The target was CutC, a protein of the PF03932 family.

Target sequence: MFTFEACVKNLKEALKAEKLGANRIELCDNLSEGGTTPSYGTIIMAKQKLNIPIMVIVRPRGGDFLYSDVEFEIMKKEIELCKSLGIYGVVFGILNEDKNIDVKRTKDLVDLAKPMQVTFNMAFDEVYDKEKALEQLIKIGVDRVLTKGGAASATDGKEIIKNLIKKSNGKIIILPGGDITKNNYEAFGKYVGAEEFHGTKIVGKLD

Starting nanobody, numbered sequentially along its chain: DVQLQASGGGSVQAGGSLRLSCVASQNVFSLGDNGWYRQVPGSQRERVALIEGGYSRYAGSVEGRFTISRDNAKNSIYLQMNNLKPEDSAVYYCRAVYRSAYWGQGTQVTVSS

All structures and outcomes described here come from computation, and none reflects a measured affinity.

The first variant, with histidine in place of Tyr58 in the binder's CDR2, gave a predicted gain. Both rings only brushed target Met1, so contacts at this position did not explain the result. Elsewhere, binder Asp33 gained a salt bridge to target Arg144, and binder Tyr37 a hydrogen bond to target Glu195. This variant became the template, the best design so far and the basis for further substitutions.

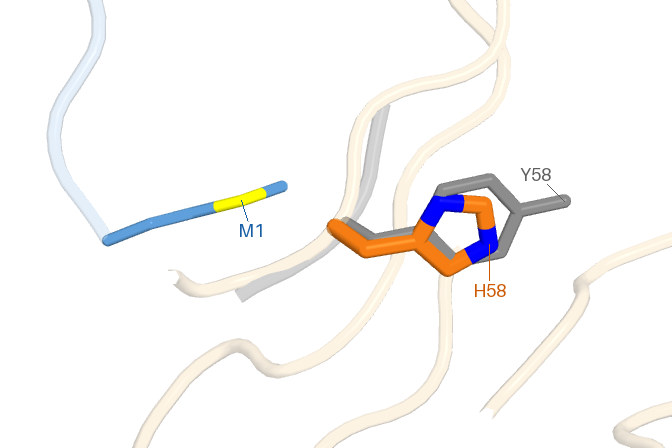
Histidine in place of Tyr58 near target Met1, with the old side chain in gray, the new one in orange and the target's residues in blue. Dashes in these pictures mark polar contacts in a single prediction; the text goes by what most predictions agree on, which may be fewer bonds.

Phenylalanine in place of Arg99 in CDR3 brought a large predicted loss. The arginine had donated hydrogen bonds to the backbone of target Val110, Met116 and Gly141 and formed a salt bridge with Asp143. A phenyl ring can do neither, which may be why the variant could not be placed reliably on the target.

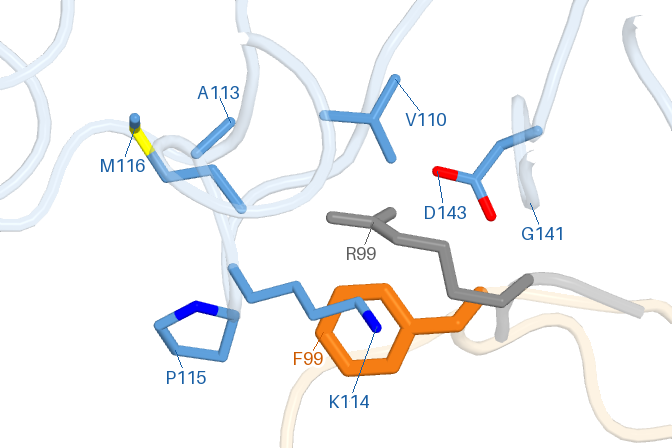
Phenylalanine in place of Arg99, with target Val110, Met116, Gly141 and Asp143.

With phenylalanine in place of Val97, also in CDR3, the binder outperformed the template in silico. Valine had scarcely reached target Gln117 and Ile173, whereas the ring lay against Asp143, Lys171, Ile172 and Ile173, probably burying surface that the shorter side chain left open. Binder Leu31 and Tyr98 also picked up contacts with target Pro115. Phe97 was carried forward.

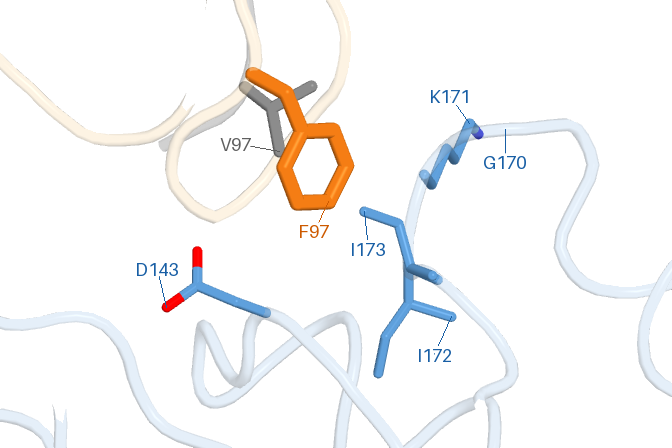
Phenylalanine in place of Val97, with target Asp143, Lys171, Ile172 and Ile173.

Lysine in place of Arg99 underperformed by a wide margin in silico. It kept the positive charge and even formed a salt bridge with target Asp143, but lost the arginine's packing and hydrogen bonds at Val110 and Gly141. Charge alone was evidently insufficient. The site seemed to suit the guanidinium group, which can serve several backbone carbonyls at once.

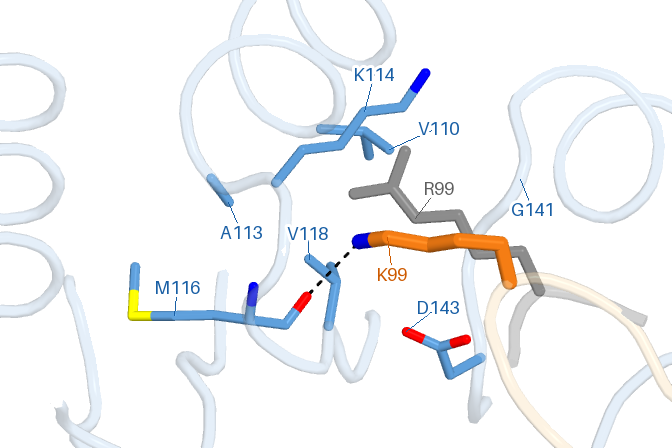
Lysine in place of Arg99, with target Val110, Lys114, Met116, Gly141 and Asp143.

Serine in place of Leu31 in CDR1, together with tyrosine in place of Ala59 in CDR2, produced a large predicted loss. Leucine had rested on target Pro115 and alanine on Met1, and the variant had no dependable binding geometry. Lost nonpolar contact at the first site or crowding at the second could have been responsible.

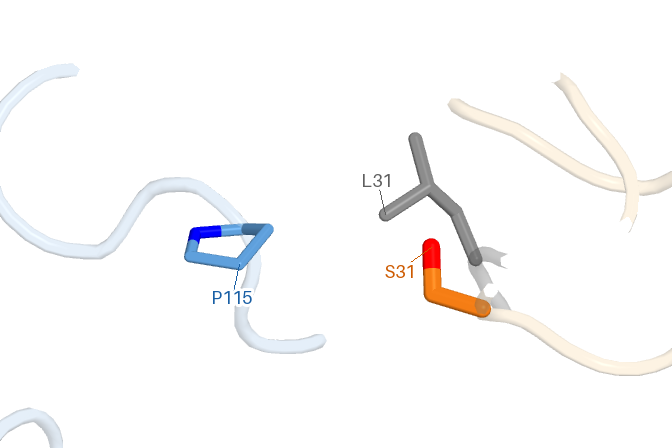
Serine in place of Leu31 near target Pro115, with the variant overlaid on the template's pose.

Tyrosine in place of Glu52 in CDR2 led to a predicted loss. The glutamate had formed salt bridges with target Arg24 and Arg144, hydrogen-bonded to Tyr88 and packed against Pro53 and Tyr88. Tyrosine retained only the packing. Giving up the two ion pairs apparently cost more than was recovered by removing a negative charge near target Glu196.

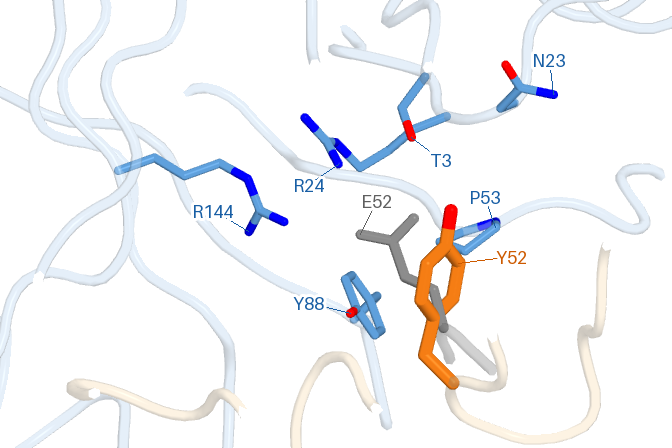
Tyrosine in place of Glu52, with target Arg24, Pro53, Tyr88 and Arg144.

Aspartate in place of Glu52 caused a large predicted loss, and no trustworthy pose emerged. Although it carries the same charge, aspartate is one methylene shorter. It may have been unable to span the target's two arginines while also offering less surface to Pro53 and Tyr88.

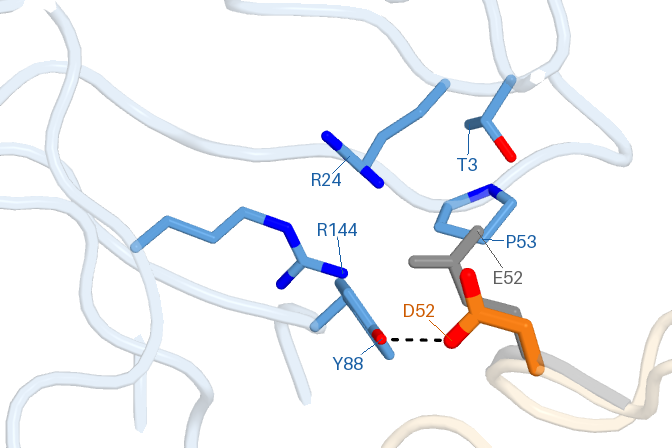
Aspartate in place of Glu52, with target Arg24, Pro53, Tyr88 and Arg144.

A variant combining tyrosine in place of Glu52 with valine in place of Gly53 underperformed in silico. The tyrosine again lacked the salt bridges, though here it hydrogen-bonded to the backbone of target Asn23. Glycine had grazed target Pro53 and Tyr88, while valine found no lasting partner. Since tyrosine alone had also fallen short, the loss could not be assigned to valine.

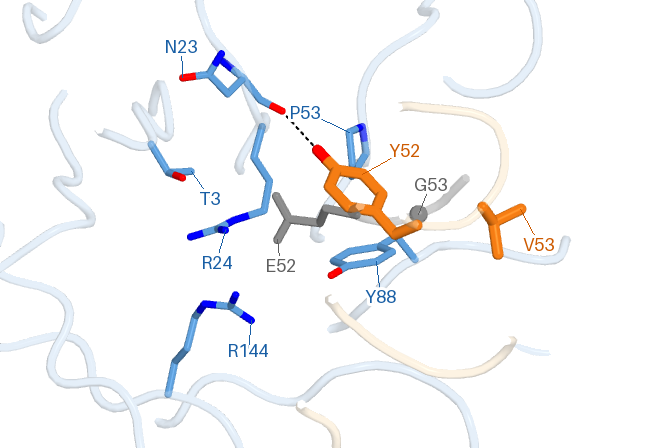
Tyrosine in place of Glu52 and valine in place of Gly53, with target Asn23, Arg24, Pro53, Tyr88 and Arg144.

A predicted loss followed from tryptophan in place of His58. The larger ring made no more than the same glancing contact with target Met1. Binder Arg47, in the framework, exchanged a main-chain hydrogen bond to Met1 for contacts with target Glu195, reversing a shift that had accompanied histidine. Any effect of position 58 was therefore probably indirect.

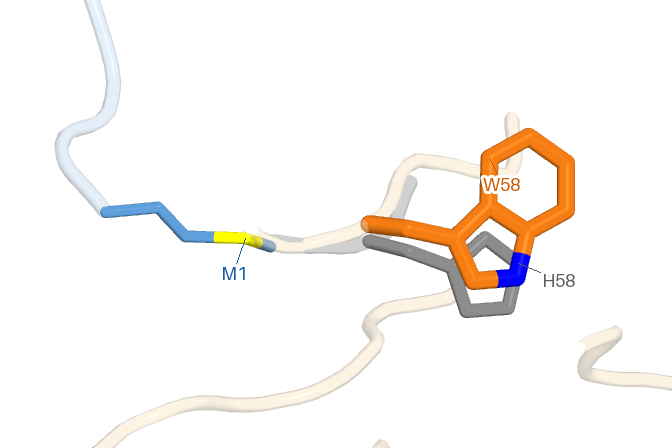
Tryptophan in place of His58, near target Met1.

Glutamine in place of Arg57 in CDR2 underperformed badly in silico. Arginine had lain along target Met1 and Asn23 and hydrogen-bonded to Thr3 and the backbone of Phe2. The shorter, neutral amide presumably could not maintain this hold on the target's N-terminus, and the variant's placement was uncertain.

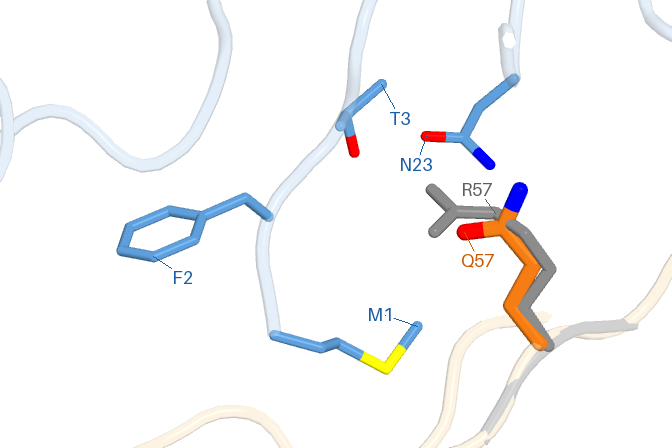
Glutamine in place of Arg57, overlaid on the template's pose, with target Met1, Phe2, Thr3 and Asn23.

Phenylalanine in place of Leu31, paired with tyrosine in place of Glu52, yielded a predicted gain. Phe31 kept the packing on target Pro115, and both it and binder Phe97 gained main-chain hydrogen bonds to target Gln117. Tyr52 lacked the salt bridges but packed on target Pro53 and Tyr88 and bonded to the backbone of Asn23. Because Tyr52 alone had underperformed on the same template, Phe31 appeared to make the difference, perhaps by seating both loops against Gln117. It was not tested alongside Glu52. Both substitutions entered the template.

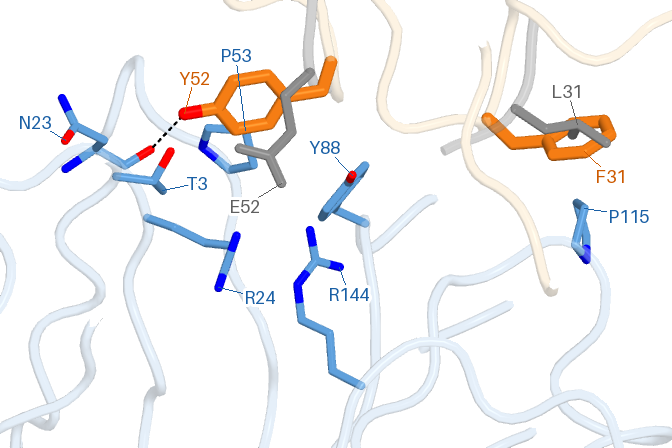
Phenylalanine in place of Leu31 and tyrosine in place of Glu52, with target Asn23, Pro53, Tyr88 and Pro115.

Asparagine in place of Tyr98 and glycine in place of Ser100, both in CDR3, together gave a predicted loss. The tyrosine's packing on target Pro115 gave way to a hydrogen bond with that residue's backbone, and binder Phe31 lost its bond to target Gln117. Position 100 stayed at the fringe, near target Lys171. Either the missing ring or a more flexible loop might account for the result.

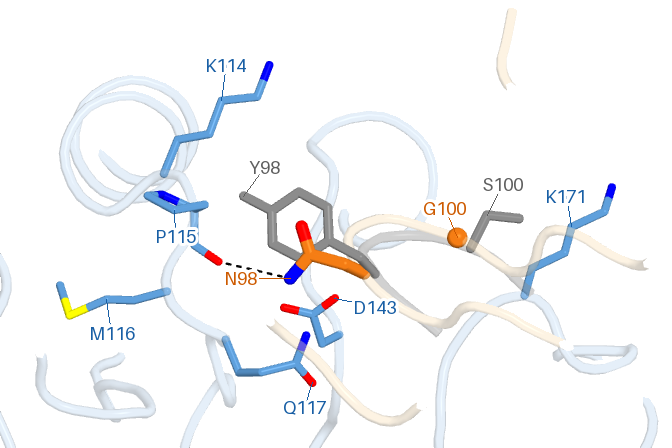
Asparagine in place of Tyr98 and glycine in place of Ser100, with target Pro115, Gln117, Asp143 and Lys171.

The variant with phenylalanine in place of Leu50 and arginine in place of Tyr55, both in CDR2, fell far below the template in silico. Leucine had contacted target Met1, and tyrosine had covered Asn23, Ile52 and Pro53. No convincing pose was found. Extra bulk at the first site and a charge on the largely nonpolar second site were both plausible causes.

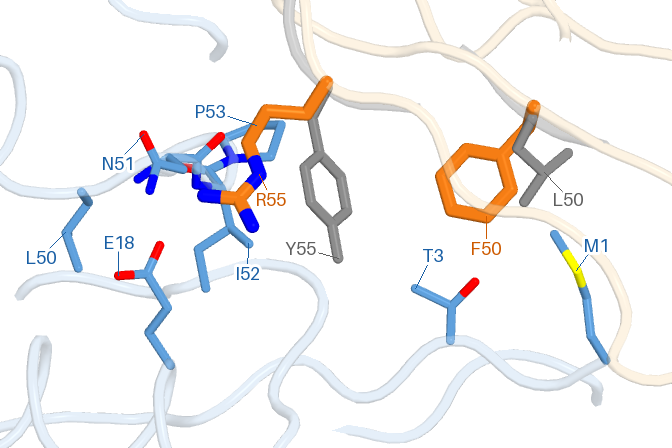
Phenylalanine in place of Leu50 and arginine in place of Tyr55, overlaid on the template's pose, with target Met1, Asn51, Ile52 and Pro53.

Valine in place of Phe31 resulted in a large predicted loss. It hardly reached target Pro115, and the main-chain hydrogen bonds from binder positions 31 and 97 to target Gln117 both disappeared. This supported the idea that the ring helped hold the backbone in position, something a small hydrophobic side chain could not do.

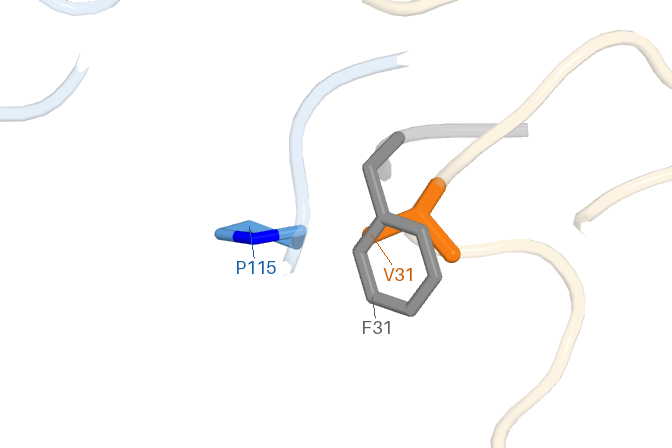
Valine in place of Phe31, near target Pro115.

With threonine in place of Phe97, the predicted loss was again large. The ring's broad contact with target Asp143 and Lys171 through Ile173 dwindled to light touches, and both main-chain bonds to Gln117 were lost. Threonine resembles the original valine in size and shape, and neither seemed able to fill this site.

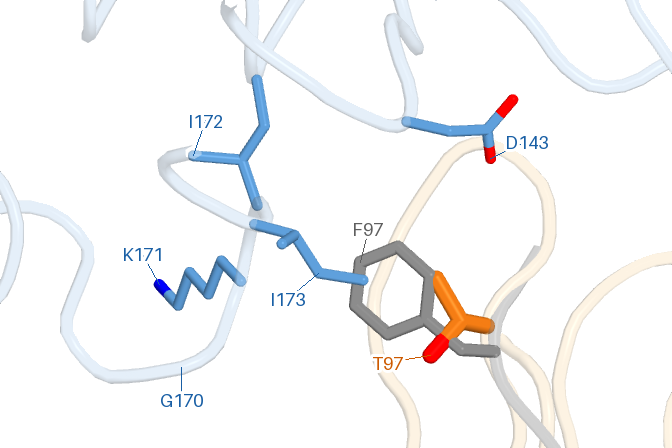
Threonine in place of Phe97, with target Asp143, Lys171, Ile172 and Ile173.

Asparagine in place of Tyr98 combined with lysine in place of Arg99 underperformed heavily in silico. Asparagine traded packing on target Pro115 for a hydrogen bond to Gln117. Lysine engaged target Met116, Gly141 and Asp143 but again missed Val110, and binder Phe31 and Phe97 lost their bonds to target Gln117. The new polar contacts apparently did not compensate, consistent with the earlier result for lysine alone.

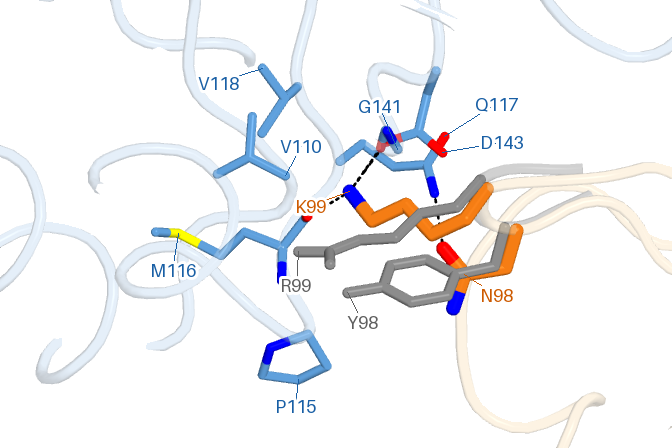
Asparagine in place of Tyr98 and lysine in place of Arg99, with target Val110, Pro115, Gln117, Gly141 and Asp143.

Valine in place of Ala101 in CDR3 gave a large predicted loss. Alanine had only skimmed target Gly170, whereas valine packed against Gly170 and Lys171. The added contact did not itself explain the outcome, but binder Phe97 lost its hydrogen bond to target Gln117, suggesting that the branched side chain displaced the loop.

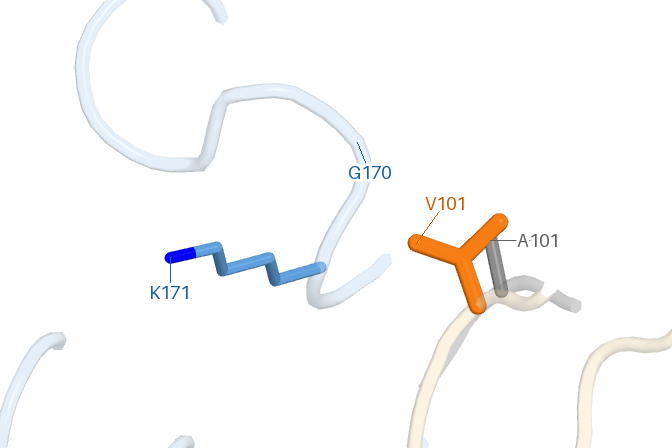
Valine in place of Ala101, with target Gly170 and Lys171.

The best design overall carried Phe31, Tyr52, His58 and Phe97. It far outperformed the starting nanobody in silico, and its interface was predicted with confidence.

Final sequence: DVQLQASGGGSVQAGGSLRLSCVASQNVFSFGDNGWYRQVPGSQRERVALIYGGYSRHAGSVEGRFTISRDNAKNSIYLQMNNLKPEDSAVYYCRAFYRSAYWGQGTQVTVSS

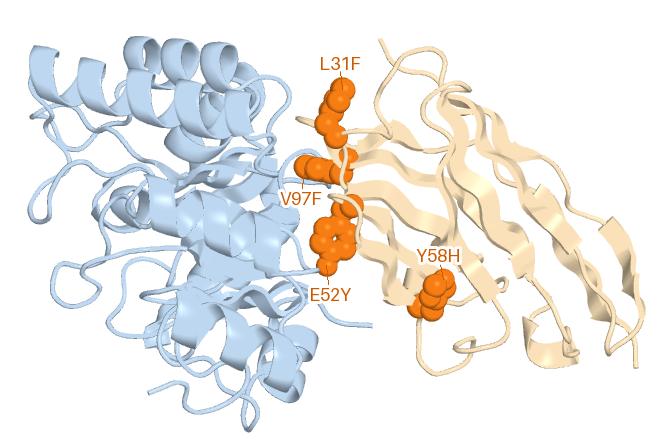
The final complex, with the target in pale blue, the binder in pale orange and side chains that differ from the start as orange spheres.

The predictions favored a binder anchored by large rings and two arginines. Phenylalanine suited binder position 97, over target Lys171 to Ile173, and position 31, against target Pro115, with both main chains bonded to Gln117. Binder Arg99 secured the target backbone around Val110 and Gly141, and binder Arg57 held the target's N-terminus. Supporting contacts came from binder Asp33, Arg47, Leu50, Tyr55 and Tyr98, although none was varied alone. At binder position 52, glutamate was preferred beside the target's arginines when position 31 was leucine, and tyrosine was part of a gain only alongside Phe31. Histidine was the best residue tried at position 58.

The predictions disfavored small side chains at binder positions 31 and 97, added bulk at 58 and 101, and the replacements tried for either anchoring arginine. Even substitutions that preserved charge, lysine at 99 and aspartate at 52, brought large predicted losses, suggesting that this target is as sensitive to the reach and shape of a side chain as to its charge.